Student: An arginine stands out among the many greasy side chains of this site, in the liver-like fatty acid-binding protein of Branchiostoma. How does an 89-residue minibinder adapt to such a surface?

The target is: MPFDLERGTGTWKLSKYSDNFGEIMVKLGVPAEYMDAFKATEVSIECTVSGNTFTDKVTMMGKTTINTYTLGEECEETDHTGTKRKVTYTMDGDTLVYVYPSHDDGKGLVVRQTLRWIDDKTLHHTYNVGDLEGWSEGQKV

The starting binder is: MLNQLFAAMLYVILFVLQERSAKIYPDISPEARKRVDEGLEELEKLLEKGSDDPAIRKKFMKEADELGKLLRKEKKKVEKRKKGSGGKN

Predicted starting complex, target first:
């Protein structure tokens, strides 16, 4: 378990998105017309790990968020708009799994995310939003 | 990660609309410029609030759509004027 988390240490940049990633964002309420501009935007993740605790520094559009997570413990995550959510990360084999509670009480939209290292330099995120499944991949710099 | 990407997408939308506005701004009427300025200001205010409220995200998307429509309409007017000017001898 600790060895897999330590693979995350370093700087990662998103480089690929699933063909349906625009559909994922549309389901969340963002028009598809902005996907080309989004894909042209550099997303950088600097991760540091200490035991079962990891800190992600995510930089996009010149803005940086810093969040710290401890495996198995409920944590508060803050996004670039300042929105706060509760999340718990767990390890299932080589896969880091996290599920957000539905944030759409009237619609029941469930968001699930997984994270795994395909190899030493490739980070794969899977996104399940309602009945859609998409992904993004990052490369270690 | 998806929440971080969604939040960043709102800033991408604002940036795109700022760039579209800048391209036509010198060529549109003072009245249209005022409407563009007000639209961009509202979007900026919505993002700066840093809110836990999902309604802020919905309002941002609605205001962005309205500004996008305005910019497309004004762009067409500018293109017509340039076409008409190019027809003068």
């Amino acid at each position: 378990m600790p060895f897999d988390l330590e693979r995350g240490t370093g700087t990662w940049k998103l480089s690929k998105y699933s063909d349906n990633f625009g559909e994922i964002m549309v389901k969340l309420g963002v028009p598809a017309e902005y996907m080309d501009a989004f894909k042209a935007t550099e997303v950088s993740i600097e991760c540091t790990v200490s035991g079962n605790t990891f800190t992600d520094k995510v930089t996009m559009m010149g803005k940086t968020t810093i969040n710290t997570y401890t495996l198995g413990e409920e944590c508060e995550e803050t996004d670039h708009t300042g929105t706060k959510r509760k999340v718990t990360y767990t390890m299932d084999g080589d896969t880091l799994v996290y599920v957000y509670p539905s944030h759409d009480d009237g619609k029941g939209l469930v968001v699930r995310q997984t994270l795994r290292w395909i190899d030493d330099k490739t980070l794969h995120h899977t996104y399940n939003v309602g009945d859609l499944e998409g992904w993004s991949e990052g490369q270690k710099v | 990660m998806l929440n971080q990407l969604f939040a960043a997408m709102l800033y991408v939308i604002l940036f795109v609309l700022q760039e579209r506005s800048a391209k036509i701004y010198p060529d549109i009427s003072p009245e249209a410029r005022k409407r563009v300025d007000e639209g961009l200001e509202e979007l900026e205010k919505l993002l700066e609030k840093g809110s836990d409220d999902p309604a802020i995200r919905k309002k941002f998307m609605k205001e962005a759509d309205e500004l996008g429509k305005l910019l497309r309409k004004e762009k067409k007017k500018v293109e017509k004027r340039k076409k008409g000017s190019g027809g003068k001898n």

Tutor: We can follow it through swaps in the binder, each judged against the current lead and kept only if it improves on it. Every structure and every effect of a swap is inferred by computation, not measured.

Student: Tell me if F6I, in the first helix, compromises binding.

Tutor: No, predicted binding is intact, though no better. Binder Phe6 rests against target Met25, Leu28 and Val30. The smaller isoleucine loses Val30 but keeps the others, which apparently suffices here.

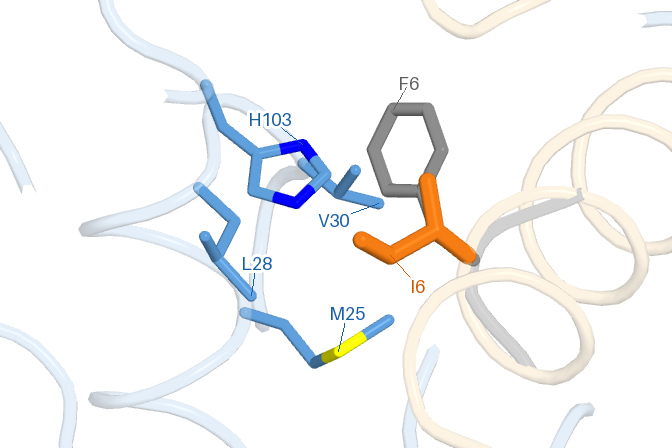
F6I beside target Met25, Leu28 and Val30, with the old side chain gray, the new one orange and target residues blue. Dashes in these pictures mark polar contacts in a single prediction; only those that persist from model to model count as bonds in the text.

Student: Would N3H+M61R bind more weakly or more strongly?

Tutor: Probably neither; the predictions are roughly equal. Histidine, like binder Asn3, lies against target Arg85 and Tyr100. In the binder's third helix, Arg61 keeps target Pro31 and trades Val30 for a hydrogen bond to the Gly29 backbone.

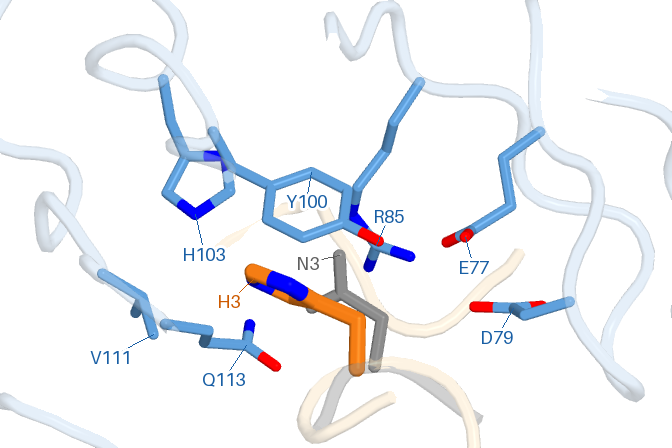
N3H near target Glu77, Asp79, Arg85 and Tyr100.

Student: Is N3Y predicted to strengthen or weaken binding?

Tutor: Strengthen it, so it becomes the current lead. Binder Tyr3 keeps target Arg85 and Tyr100 and also reaches Val110. Its larger ring plausibly fills this space better than asparagine or histidine.

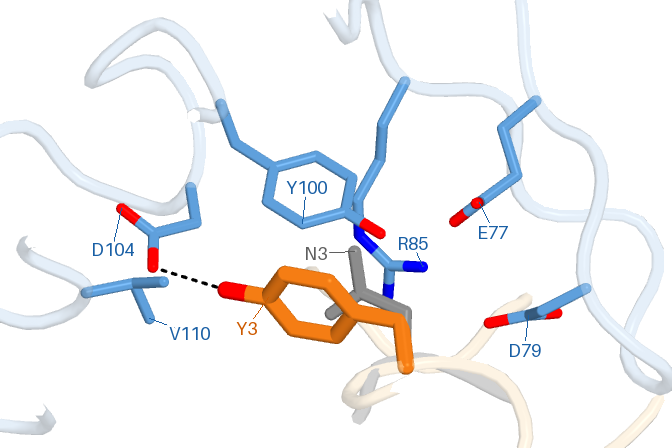
N3Y near target Arg85, Tyr100 and Val110.

Student: Does P54A, in the third helix, compromise binding?

Tutor: No, predicted binding holds level. Binder Pro54 only grazes target Asp105, and alanine finds no lasting partner. Binder Ser51 loses its contacts with target Asp79 and Thr81, at no evident cost.

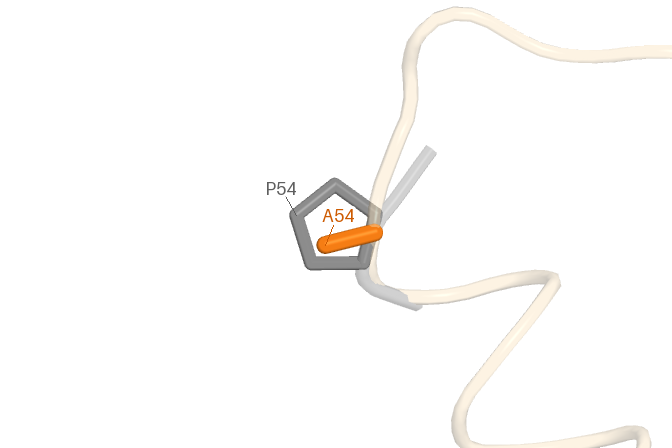
P54A, with the old binder laid onto the new pose and no target residue close enough to draw.

Student: Would S51I, in a loop, bind more weakly or more strongly?

Tutor: More weakly, by prediction. In the current lead, binder Ser51 hydrogen-bonds to target Asp79, Thr83 and Arg85. Isoleucine keeps a backbone bond to Thr83 and touches Thr81, but has no hydroxyl to serve that polar cluster, which may explain the drop.

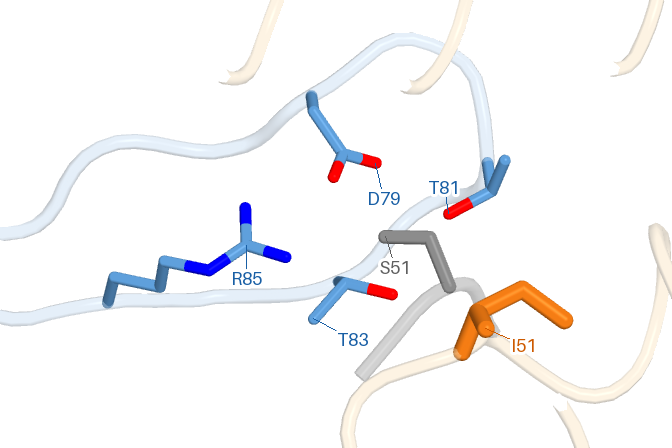
S51I among target Asp79, Thr81, Thr83 and Arg85.

Student: With N3Y in place, is F6I predicted to strengthen or weaken binding?

Tutor: Weaken it greatly. Isoleucine again loses target Val30, but that was harmless before, so it cannot be the whole explanation. This time binder Tyr3 also leaves target Val110, and binder Tyr11 and Ser51 lose contacts with target Thr81. A swap's effect seems to depend on its background.

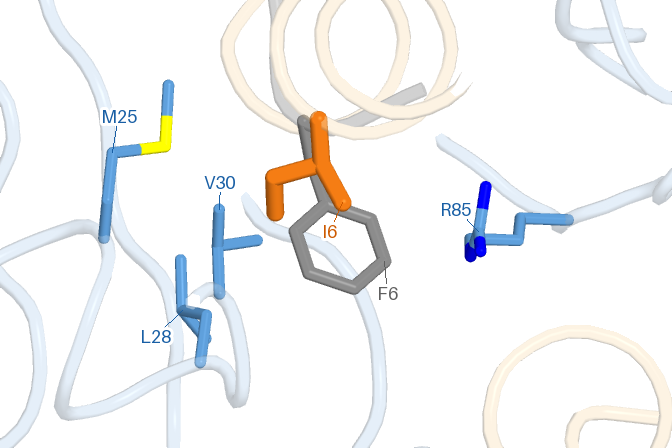
F6I beside target Met25, Leu28, Val30 and Arg85.

Student: Tell me if F6K+Y11N compromises binding.

Tutor: Yes, predicted binding suffers. Binder Lys6 gains a salt bridge to target Asp105 and a bond to the Leu28 backbone, but leaves Met25 and sits near the likewise positive Arg85. Binder Asn11 hydrogen-bonds to target Lys63, giving up tyrosine's packing against Lys63, His80 and Thr81. Either swap could be responsible.

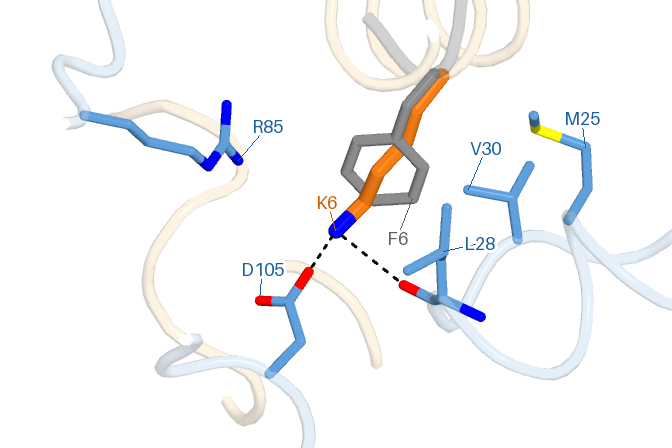
F6K near target Met25, Leu28, Arg85 and Asp105.

Student: Would S51A bind more weakly than the current lead, or more strongly?

Tutor: More weakly is the expectation. Of serine's contacts, alanine retains only the backbone bond to target Thr83. Since alanine is small, this points to the missing hydroxyl more than to crowding.

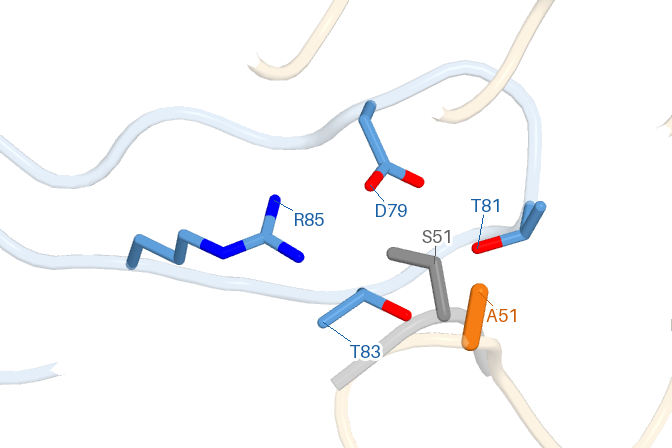
S51A among target Asp79, Thr81, Thr83 and Arg85.

Student: Is S51R predicted to strengthen or weaken binding?

Tutor: Weaken it. Arginine can donate hydrogen bonds, yet it too keeps only the backbone bond to target Thr83. In this pose, the spot seems to need a side chain both short and polar.

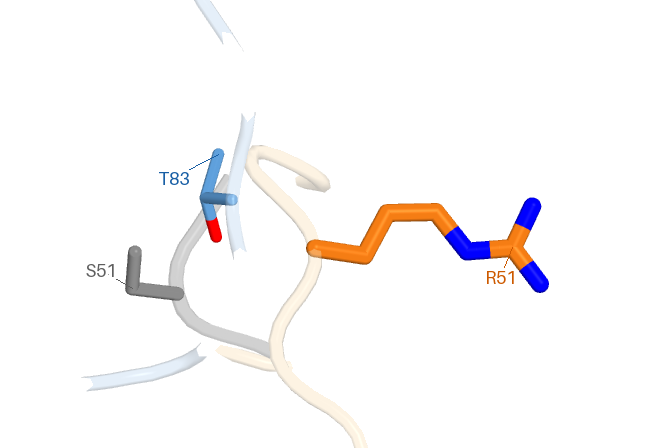
S51R by target Thr83, with the old binder laid onto the new pose.

Student: Does L2D, at the start of the first helix, compromise binding?

Tutor: Yes, severely, in the prediction. Binder Leu2 nestles among target Leu28, Val110, Gln113 and Tyr127. Burying a charge there is probably costly, but the variant cannot be placed reliably, so its contacts are unknown.

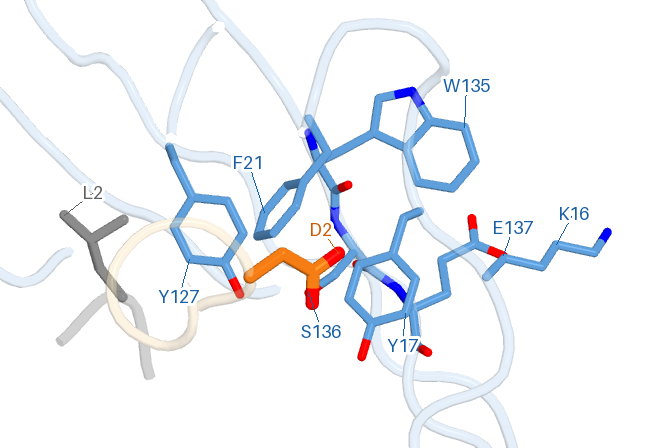
L2D laid onto the earlier design's pose, near target Phe21, Tyr127 and Trp135.

Student: Would Y11P, in the same helix, bind more weakly or more strongly?

Tutor: More strongly, as modelled, and it joins N3Y in the current lead. Binder Tyr11 lay against target Lys63, His80 and Thr81; proline meets Met61 and Lys63. The pose shifts, bringing binder Met1 against target Asp56 and Tyr69, with a backbone bond to Glu77. Proline often distorts helices, so the benefit may come from this reseating.

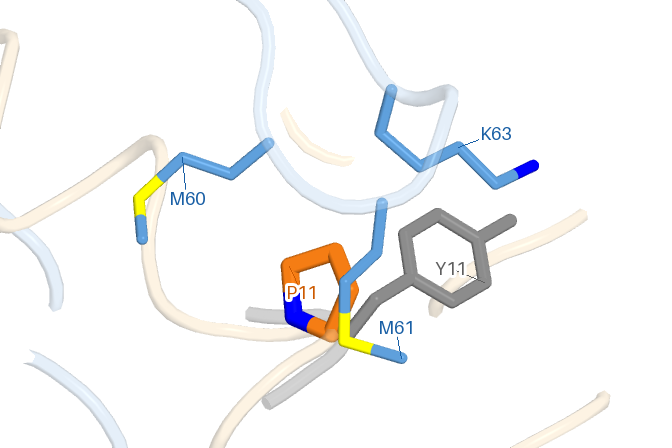
Y11P near target Met60, Met61 and Lys63, with the old binder laid onto the new pose.

Student: Is V12F+F15M predicted to strengthen or weaken binding?

Tutor: Weaken it sharply. Binder Val12 fits against target Ala37, Thr41 and Met61; phenylalanine leaves Met61 and adds Phe38 and Met60. Binder Met15 preserves Phe15's contact with target Met61. Meanwhile binder Leu5 loses target Leu14 and Phe38, so the added bulk may displace the helix, though neither swap is tested alone.

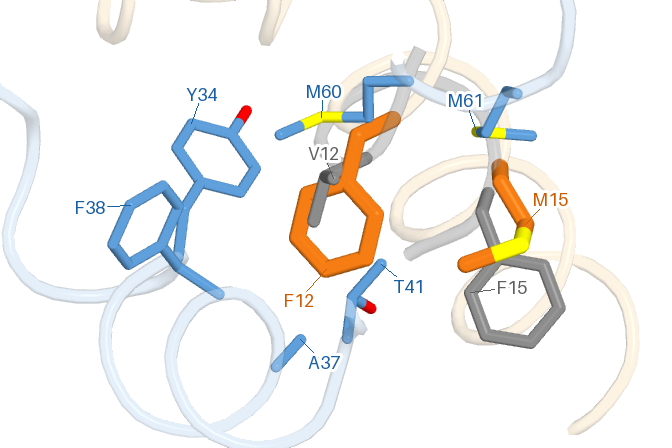
V12F+F15M near target Ala37, Phe38, Thr41, Met60 and Met61.

Student: Tell me if L5P compromises binding.

Tutor: Yes, the predicted loss is large. Binder Leu5 fills a hydrophobic patch of target Leu14, Phe38 and Val43, whereas proline merely brushes Tyr127 and the pose moves. Here proline removes a likely anchor and may also disturb the helix.

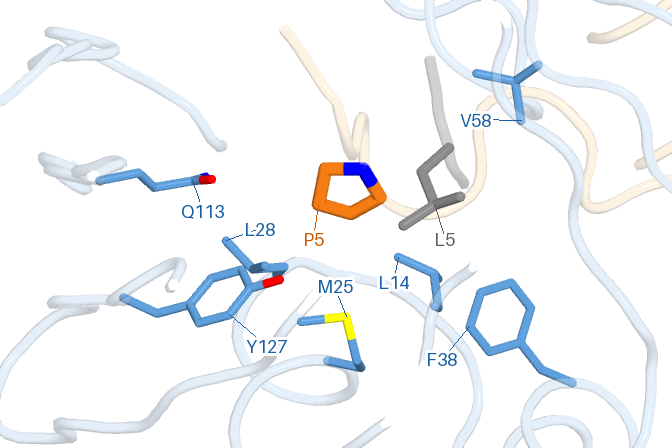
L5P with target Leu14, Phe38 and Tyr127.

Student: Would V16W, further along that helix, bind more weakly or more strongly?

Tutor: More weakly, the prediction says. Binder Val16 touches target Tyr34, and tryptophan adds Glu33 and Ala37. However, binder Leu2 loses target Met25 and binder Pro11 loses target Met61, so the big ring may gain local contact at the expense of overall fit.

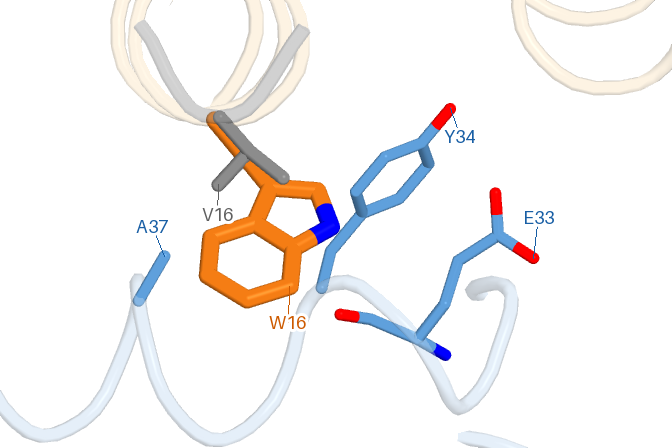
V16W against target Glu33, Tyr34 and Ala37.

Student: Is R72K, in the third helix, predicted to strengthen or weaken binding?

Tutor: Neither; predicted binding stays about the same. Both side chains form a salt bridge with target Glu33, so either positive group seems to serve. The binder keeps Arg72.

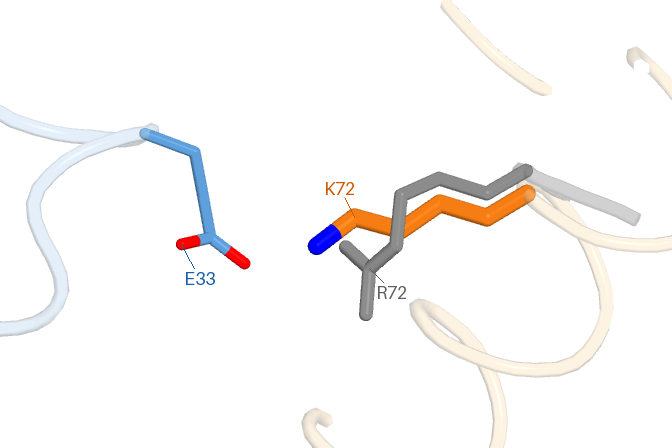
R72K facing target Glu33.

Student: Does K58L, also in that helix, compromise binding?

Tutor: No, computed binding is about unchanged. Binder Lys58 only skims target Thr81 and Gly82, and leucine skims Thr81, so there is probably little to gain or lose.

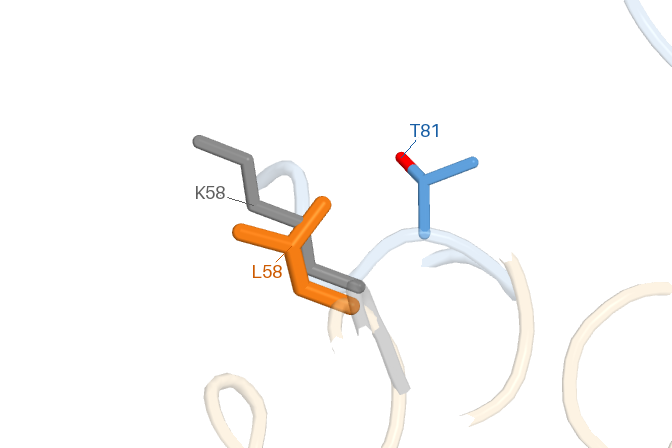
K58L near target Thr81.

Student: Would A64L bind more weakly or more strongly?

Tutor: It is expected to bind more weakly. Binder Ala64, in the third helix, hardly reaches target Tyr34. Leucine settles against that ring, while binder Leu2 loses target Met25. That same loss was tolerated with K58L, so the contacts don't explain this result.

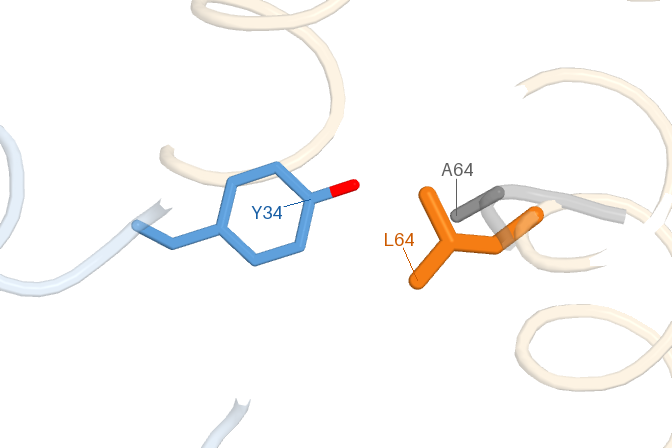
A64L beside target Tyr34.

Student: Is Q4N+R57V predicted to strengthen or weaken binding?

Tutor: Weaken it greatly. Binder Gln4 hydrogen-bonds to target Thr65 and Tyr69 and the backbones of Asp56 and Thr65; the shorter asparagine makes none of these bonds. Binder Arg57 bonds to the backbones of target Thr78 and Asp79, while valine just leans on His80, Thr81 and Gly82. Lost polar bonds are the likely cause, but this round cannot divide the blame.

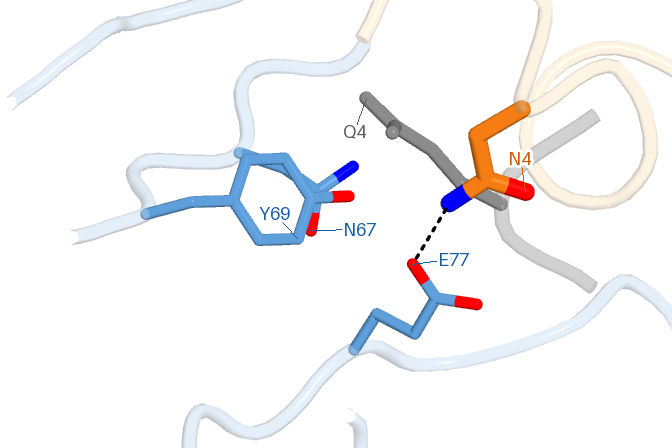
Q4N near target Asn67, Tyr69 and Glu77, with the old binder laid onto the new pose.

Student: Tell me if F6I+G68L compromises binding.

Tutor: It doesn't; it strengthens predicted binding, and both swaps are kept. Binder Gly68 had no stable partner, but leucine reaches from the third helix to target Pro31 and Glu33. In the shifted pose, binder Ile6 holds all of phenylalanine's partners: target Met25, Leu28, His80 and, this time, Val30. The new leucine contact may supply the gain, but neither swap is isolated in this background.

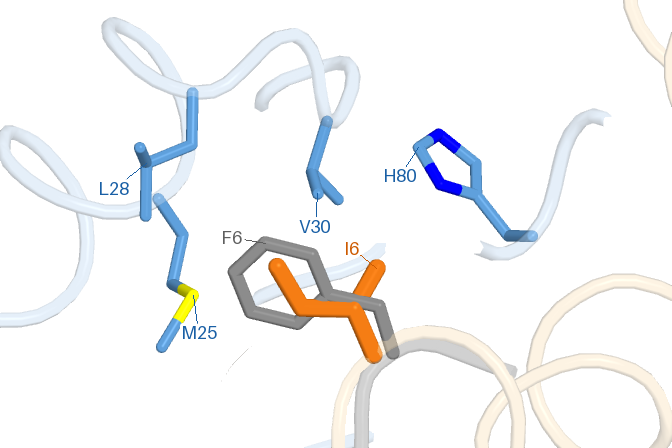
F6I beside target Met25, Leu28, Val30 and His80.

Student: Which design comes out best overall?

Tutor: The one carrying N3Y+F6I+Y11P+G68L. It is predicted to bind far better than the start, with a confidently modelled interface.

Its sequence is: MLYQLIAAMLPVILFVLQERSAKIYPDISPEARKRVDEGLEELEKLLEKGSDDPAIRKKFMKEADELLKLLRKEKKKVEKRKKGSGGKN

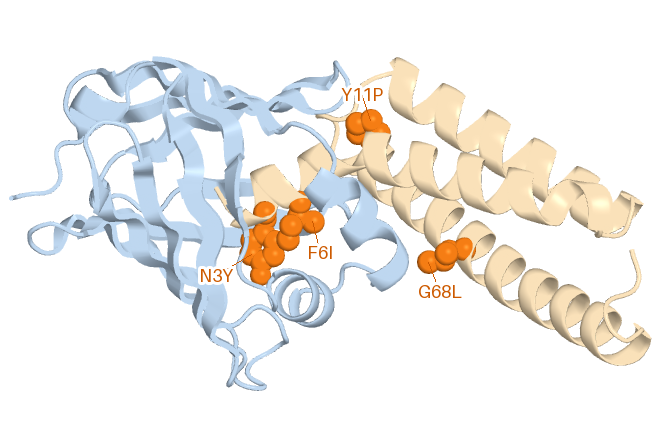
The whole final complex, with the target pale blue, the binder pale orange and side chains that differ from the start as orange spheres.

Student: So what does this target want from a binder?

Tutor: The predictions favor a first helix with well-fitted hydrophobic side chains: Leu2 against target Leu28 and Tyr127, Leu5 against target Leu14, Phe38 and Val43, and a nonpolar position 6 against target Met25, Leu28 and Val30. They also favor tyrosine at binder position 3, beside target Arg85 and Tyr100, proline at 11, and compact valines at 12 and 16.

Around that core, they favor long hydrogen-bonding side chains at binder positions 4 and 57, judged as a pair, and leucine at 68, judged together with Ile6. Either arginine or lysine at 72 pairs with target Glu33. Serine is preferred at binder position 51 in the earlier pose, though it lies outside the final interface.

The changes they advise against are a negative charge at 2, proline at 5, extra bulk at 16 or 64, and the pairs F6K+Y11N, V12F+F15M and Q4N+R57V.